# Mutating a minibinder against the enamine deaminase RidA

The target is RidA, an actinomycete enamine deaminase of the YjgF/YER057c/UK114 family.

Target sequence: MTVHLHRKPKGLGEPLGRYSHVGVVADGDPVFIAGQVGMAEDGQLYGDGSFADQVRGAYANLGTALAAVGGTFADIVKMTTYLVGGGTHLPEFMSVRGEVFAEIYPDGGYPPNTLLFVERLVEEPLLIEIEAVAAVPGAAQVAVDDA

Starting minibinder, 66 residues: NKKDLTIQGLMYKYKQNGKTKYEVYFYLTDKDGDVRLVAAAFFDDDKDPEDVYDSMYDEVYDKYLK

Predicted complex (target, then binder):
């Protein structure tokens, strides 16, 4: 295991969501992934551009970024999640993330996450951005295509 | 009442490794539409989900609205 998770270390309260308080890198090369948004490779929003489609799209793009260096979601040590619109989208975010996490974390081990509300993202239709740090064995030796 | 708050509870039922799981989230919404997460619970089918939900509702109501 490249990442060891401590969901609730002694002295911290119960996590309010699908995350662990602490993730420890045990092995692997450090990988830093720029914030991923709900836009496809062609620059169009995924699906109808709805909040739910943007959430699923951002996680799909995160998976693509991980795959480029031989990683998977299990290699993520930390996520940071940015939502636009204050708390308006929060219940739907929890629902859609729950569906996504059931697929990408089938054993229920969830990495640390910071969830923030922001005034806006770089382009106005964007409603979510997810950045991540991972630890991936052999990532430093992968020749990444710059297409 | 206290800042005209509205309680919303949402419960999700899902499967993980063939086992039934439940998540319950409670939110407060103020009159301006701001939504805050104020309680969460995660459990499997060894508890009655309606009992957990109702207990959480009462706790949130007592803490924030009473």
């Amino acid at each position: 295991m490249t990442v060891h998770l401590h969901r609730k270390p002694k002295g911290l309260g119960e996590p309010l969501g699908r995350y662990s308080h602490v993730g420890v890198v045990a092995d692997g090369d450090p990988v830093f992934i720029a914030g991923q948004v709900g836009m496809a490779e062609d620059g169009q929003l995924y699906g109808d551009g709805s909040f739910a489609d943007q959430v699923r799209g951002a996680y799909a793009n995160l998976g693509t970024a991980l795959a480029a260096v031989g990683g998977t979601f299990a290699d993520i040590v930390k996520m940071t999640t940015y939502l636009v619109g204050g708390g308006t989208h929060l219940p739907e975010f929890m629902s859609v993330r729950g569906e996504v996490f059931a697929e990408i974390y089938p054993d229920g081990g969830y990495p640390p996450n910071t969830l923030l509300f922001v005034e806006r993202l770089v382009e106005e239709p964007l409603l979510i951005e997810i950045e991540a740090v991972a630890a991936v064995p052999g990532a430093a030796q992968v020749a990444v295509d710059d297409a | 009442n206290k800042k005209d708050l509205t309680i919303q509870g949402l419960m999700y039922k899902y499967k993980q490794n063939g086992k039934t799981k439940y998540e319950v989230y409670f939110y407060l919404t103020d009159k301006d539409g701001d939504v805050r997460l104020v309680a969460a619970a995660f459990f499997d089918d060894d508890k009655d989900p309606e009992d957990v939900y109702d207990s959480m509702y009462d706790e949130v109501y007592d803490k924030y609205l009473k």

All structures and changes in binding described here are computed, and none has been measured in an experiment.

The site combines a helical stretch of the target, from Gly87 to Ala102, with loops carrying Leu16 to Arg18 and Tyr105 to Tyr110. The binder faces it with three strands. On the first, Tyr12 meets target Ser95, Tyr14 meets target Arg18, and Gln16 hydrogen-bonds to target Tyr110. On the second, Glu23 forms a salt bridge with target Arg18, while Tyr25 and Tyr27 cover target Leu90, Pro91 and Met94. On the third, Val35 rests against the helix, and Leu37, Ala40 and Phe42 lie along target Leu16 and Gly17.

## Step 1: Leu10→Trp

Leu10→Trp, on the binder's first strand, is predicted to be neutral. Leucine only grazes target Pro91, and the much larger indole ring does no more, so the added bulk finds no new partner. The starting design is retained.

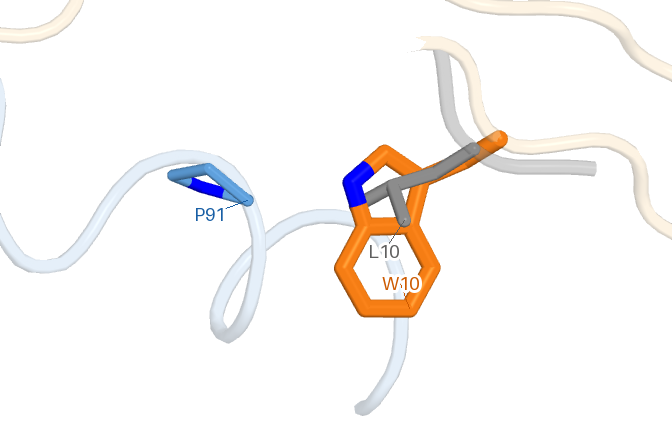
Leu10→Trp beside target Pro91, with the old side chain in gray, the new one in orange and the target in blue. Throughout, dashed lines are the polar contacts of just the one model drawn; the description keeps to bonds found in a majority of the models.

## Step 2: Leu37→Ile

Predicted affinity is essentially unchanged by Leu37→Ile on the third strand. Leucine contacts target Leu16, and isoleucine also reaches target Leu90 and Met94. Binder Val35, however, loses its contact with target Pro91, which may offset the gain. Leucine stays.

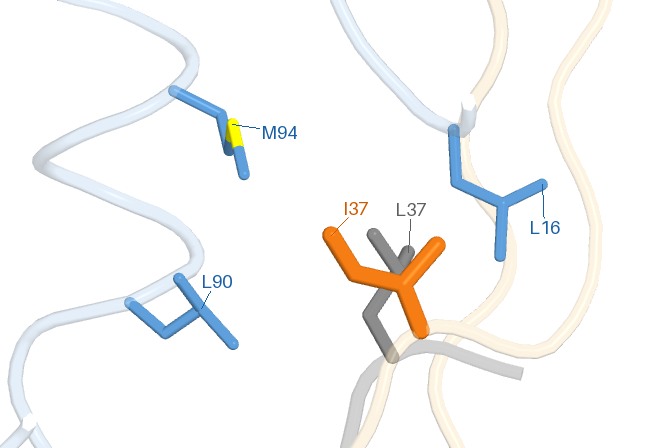
Leu37→Ile with target Leu16, Leu90 and Met94.

## Step 3: Phe42→Leu

Phe42→Leu, also on the third strand, leaves predicted binding about the same. The ring lies against target Gly17, while leucine touches both Gly17 and Arg18. Elsewhere, binder Gln16 gains a hydrogen bond to the backbone of target Tyr105. Either hydrophobic side chain appears adequate here, and the mutation is not kept.

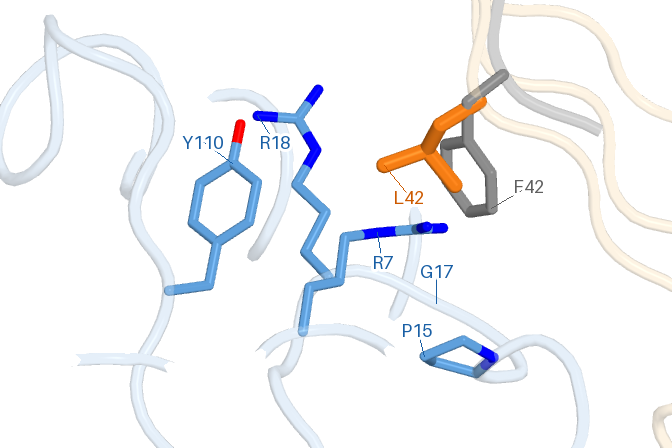
Phe42→Leu with target Gly17, Arg18 and nearby residues.

## Step 4: Asn17→Met + Glu23→Gly

Asn17→Met + Glu23→Gly is predicted to be deleterious and is discarded. Asn17, in a binder loop, hydrogen-bonds to target Asp107, and binder Glu23 pairs with target Arg18. The variant cannot be placed reliably on the target, so its contacts are unknown. Methionine lacks the amide donor and glycine lacks the charge, and either loss could matter.

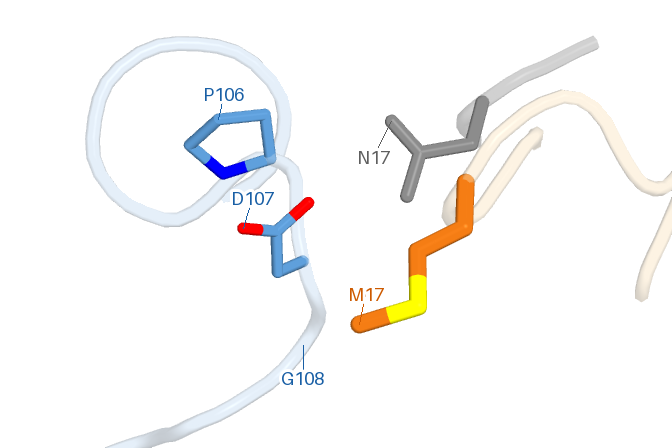
Asn17→Met, overlaid on the earlier design's pose, near target Pro106, Asp107 and Gly108.

## Step 5: Tyr12→His + Tyr27→Gln + Leu37→Pro

Predicted affinity is lower with Tyr12→His + Tyr27→Gln + Leu37→Pro, so the starting design stands. The original residues, one per strand, contact target Ser95, the Leu90 and Pro91 pair, and Leu16, respectively. No dependable arrangement emerges for the variant. Glutamine is polar for so hydrophobic a patch, and proline tends to disrupt strands, but the effects cannot be separated.

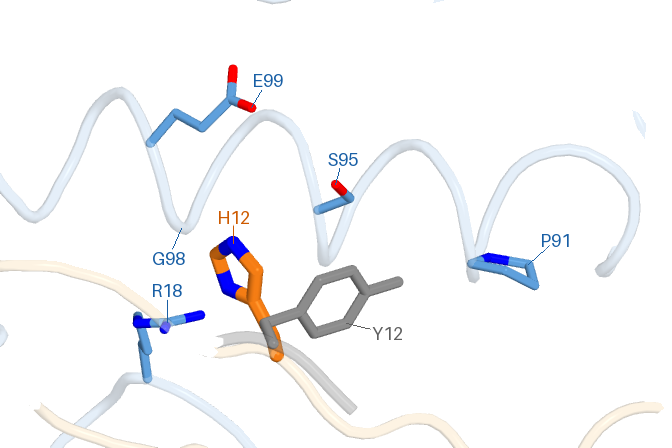
Tyr12→His with target Pro91, Ser95 and surrounding residues.

## Step 6: Tyr12→Gln + Glu23→Trp + Val35→Leu

Tyr12→Gln + Glu23→Trp + Val35→Leu gives weaker predicted binding and is dropped. Binder Tyr12 meets target Ser95, and binder Val35 sits against target Gly87 and Pro91. Where the replacements lie is uncertain. Tryptophan cannot reproduce the salt bridge from binder Glu23 to target Arg18, a possible cause shared with step 4.

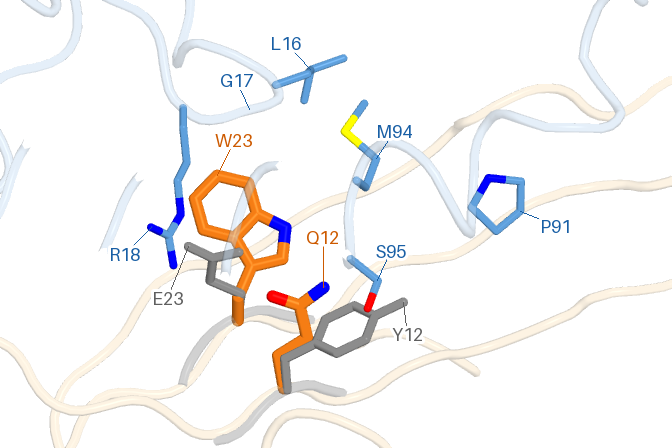
Glu23→Trp and Tyr12→Gln, overlaid on the earlier design's pose, near target Arg18, Met94 and Ser95.

## Step 7: Glu23→Asp

Predicted affinity is higher with Glu23→Asp, which gives the best design so far. Aspartate, shorter by one methylene, keeps the salt bridge to target Arg18 but gives up glutamate's close packing against it. Binder Tyr12 gains a hydrogen bond to the backbone of target Pro91, and binder Tyr14 and Gln16 reach target Ala102. The shorter acid may let the strands settle closer to the helix.

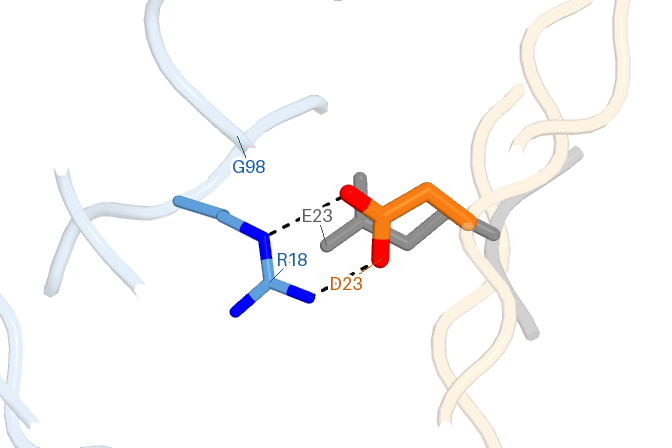
Glu23→Asp with target Arg18 and Gly98.

## Step 8: Leu37→Phe + Phe42→Tyr

Against the best design so far, Leu37→Phe + Phe42→Tyr is predicted to be deleterious and is not kept. Binder Leu37 contacts target Leu16, and binder Phe42 now covers target Gly17 and Arg18. Both replacements are larger and might crowd this loop, although the modelled complex is too uncertain to show it.

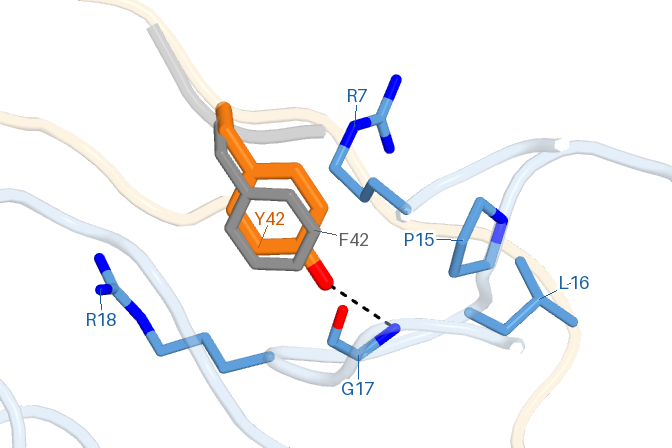
Phe42→Tyr with target Arg7 and Pro15 through Arg18.

## Step 9: Gln16→Phe + Tyr27→Ile

Predicted binding is weaker with Gln16→Phe + Tyr27→Ile, and both mutations are discarded. Binder Gln16 lies against target Ala102 and Pro106 and hydrogen-bonds to target Tyr110 and the Tyr105 backbone. A phenyl ring cannot make those bonds, and isoleucine may cover target Leu90 and Pro91 less well than tyrosine does. The variant has no trustworthy placement to confirm either explanation.

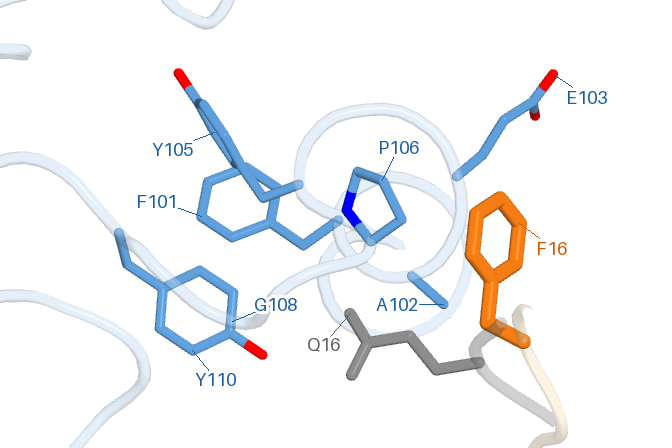
Gln16→Phe among target residues including Ala102, Tyr105, Pro106 and Tyr110.

## Step 10: Tyr14→Phe + Ala39→Asp

Tyr14→Phe + Ala39→Asp is predicted to be beneficial, and both mutations are carried forward. Binder position 14 loses a hydrogen bond to target Arg18, but its ring still contacts that arginine and target Ala102, so the hydroxyl seems dispensable. On the third strand, Asp39 only brushes target Leu16, as alanine does. These contacts do not explain the gain.

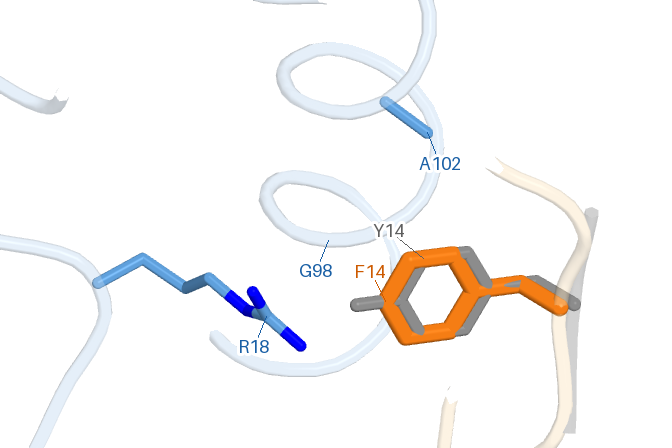
Tyr14→Phe with target Arg18, Gly98 and Ala102.

## Step 11: Tyr12→Asn + Leu37→Val

With Tyr12→Asn + Leu37→Val, predicted binding is stronger, and the variant becomes the best design so far. Binder Tyr12 by now makes only glancing contact with target Ser95, whereas asparagine sits against it and forms a hydrogen bond. A compact amide plausibly suits the small, polar serine. Valine preserves the contact with target Leu16.

Elsewhere, binder Gln16 and Asn17 gain hydrogen bonds to target Arg18 and Asp107, respectively, and binder Tyr25 reaches target Gly17. Either mutation could underlie these adjustments.

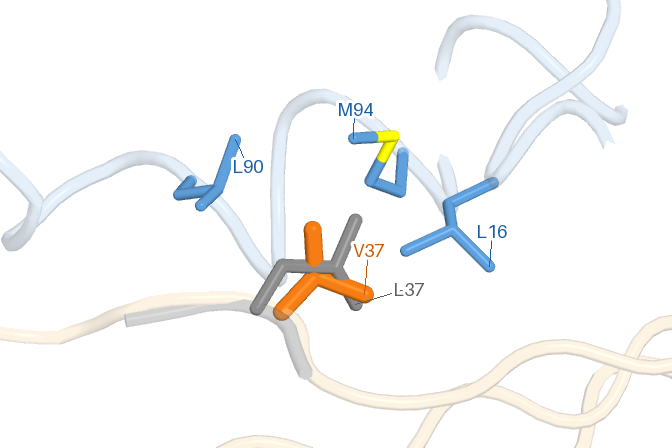
Leu37→Val with target Leu16, Leu90 and Met94.

## Step 12: Met11→Ile + Lys21→Val + Tyr27→Phe

Met11→Ile + Lys21→Val + Tyr27→Phe has higher predicted affinity, and all three are kept. Binder Phe27 retains tyrosine's contacts with target Leu90 and Pro91 and adds Met94, a nonpolar patch that should suit a plain phenyl ring. Binder Phe14 also gains target Gly98 and Glu99.

Binder position 11 has no persistent contact before or after, and position 21 goes from none to skimming target Arg18. Isoleucine and valine favor strands, however, so they may contribute by steadying the fold.

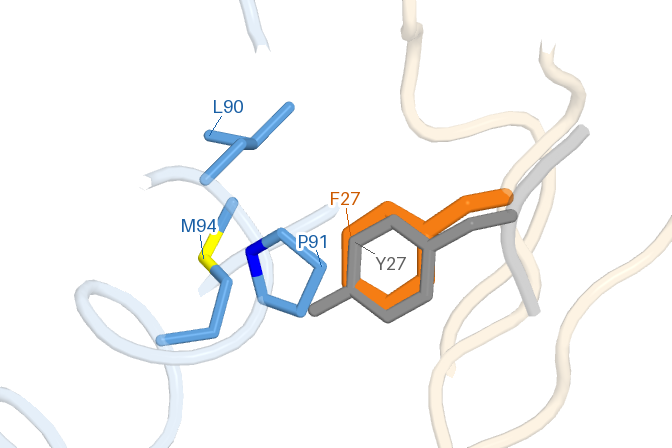
Tyr27→Phe with target Leu90, Pro91 and Met94.

## Step 13: Phe26→Met + Val37→Ile

Phe26→Met + Val37→Ile has lower predicted affinity and is dropped. As in step 2, isoleucine reaches beyond target Leu16 to Leu90 and Met94. Binder Gln16 gains a hydrogen bond to the backbone of target Pro106, but binder Phe14 loses target Ala102. Neither residue at binder position 26, on the second strand, holds a lasting contact, so any effect there is probably indirect. Extra local contacts do not guarantee a better interface overall.

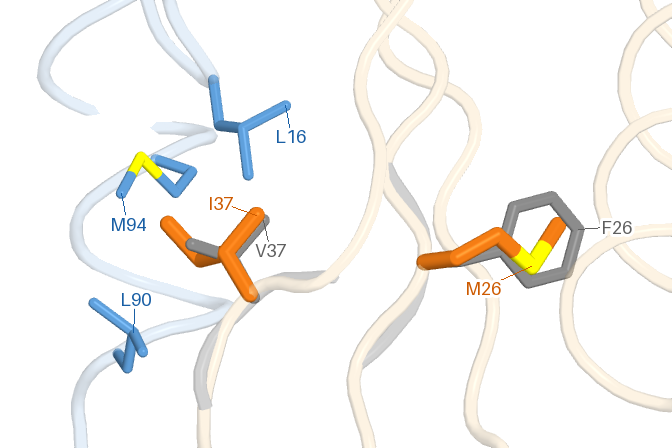
Val37→Ile and Phe26→Met with target Leu16, Leu90 and Met94.

## Step 14: Phe14→Ile + Phe42→Tyr

Predicted binding is much weaker with Phe14→Ile + Phe42→Tyr, and neither is kept. Binder Phe14 spans target Arg18, Gly98, Glu99 and Ala102, of which isoleucine retains only Gly98. Binder Tyr42 keeps the ring's contacts with target Gly17 and Arg18 and adds hydrogen bonds to their backbone. Binder Gln8 also reaches target Pro91, and binder Gln16 bonds to the backbone of target Pro106. Losing the broad ring at position 14 probably outweighs these gains, though neither mutation is tested alone.

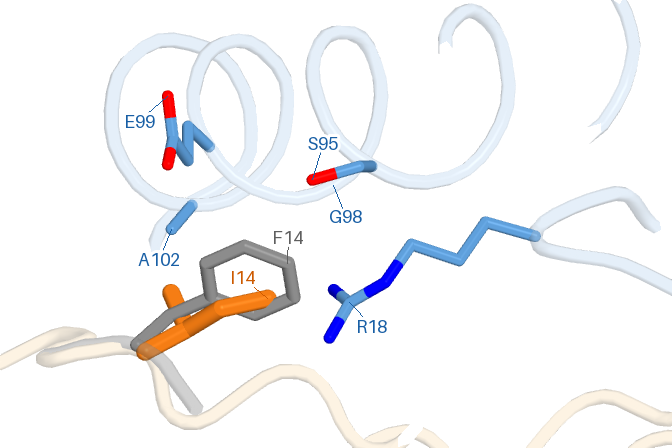
Phe14→Ile with target Arg18, Ser95, Gly98, Glu99 and Ala102.

## Step 15: Asn12→Asp + Val37→Ile + Met56→Thr

Asn12→Asp + Val37→Ile + Met56→Thr is predicted to be strongly deleterious and is discarded. Aspartate puts a charge in place of the amide that bonds to target Ser95, and isoleucine adds bulk beside target Leu16. Met56, in the binder's helix, has no stable target contact but might support the fold. With no reliable bound structure for the variant, the cause remains open.

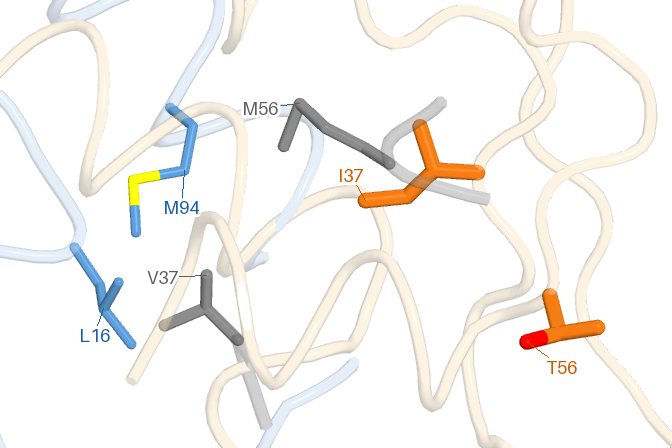
Val37→Ile and Met56→Thr, overlaid on the earlier design's pose, with target Leu16 and Met94.

## Step 16: Asp51→Glu

Asp51→Glu is predicted to be neutral and is not adopted. The position lies in the binder's helix, neither acid consistently touches the target, and the charge is conserved.

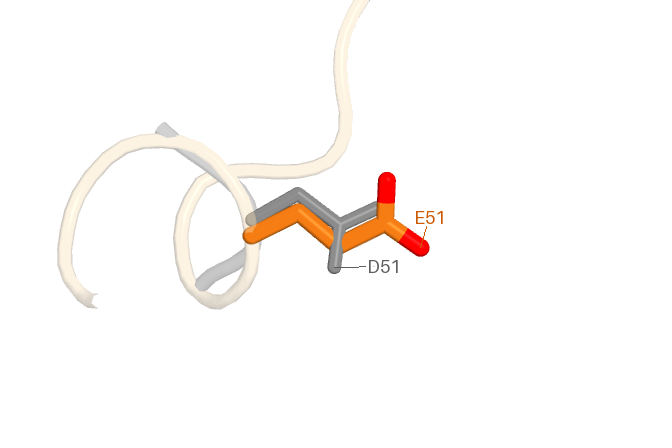
Asp51→Glu, with no target residue near enough to be drawn.

## The final design

The best design overall comes from step 12 and carries Met11→Ile + Tyr12→Asn + Tyr14→Phe + Lys21→Val + Glu23→Asp + Tyr27→Phe + Leu37→Val + Ala39→Asp. Its predicted binding is far stronger than that of the starting design, and its interface is modelled with confidence.

Final sequence: NKKDLTIQGLINKFKQNGKTVYDVYFFLTDKDGDVRVVDAAFFDDDKDPEDVYDSMYDEVYDKYLK

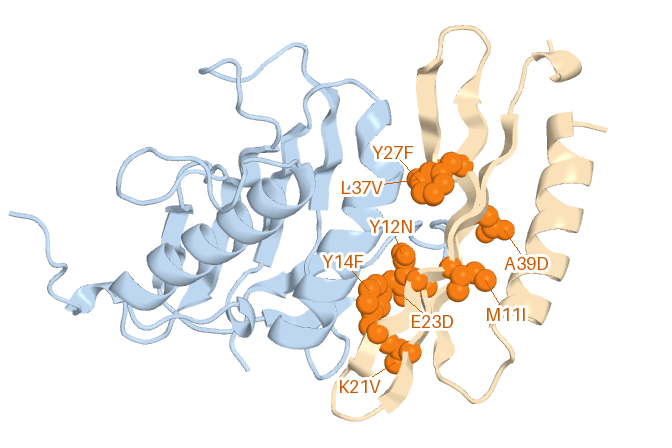
The final complex, with the target in pale blue, the binder in pale orange and side chains that differ from the start as orange spheres.

## What this target wants from a binder

The predictions favor a binder that surrounds target Arg18 while covering the neighboring helix. Binder position 23 is best as a short acid paired with that arginine, and Glu23→Asp is the only gain traced to a single mutation. The other preferences are inferred from contacts and mostly from combined mutations.

Aromatic rings provide the broad contacts: binder Phe14 bridges target Arg18 and the helix, while binder Tyr25 and Phe27 cover target Leu90, Pro91 and Met94. Neutral amides suit the polar sites, with binder Asn12 at target Ser95 and binder Gln16 bonding to target Arg18, Tyr110 and the Tyr105 backbone. On the third strand, small hydrophobic residues at 35, 37 and 40 fit against target Gly87 and Leu16, and position 42 accepts phenylalanine or leucine.

The predictions argue against removing the acid at binder position 23, the rings at 14 and 27, or the amide at 16. Aspartate at 12, proline or phenylalanine at 37, and tyrosine at 42 also call for caution, since each appears only in combinations with weaker predicted binding.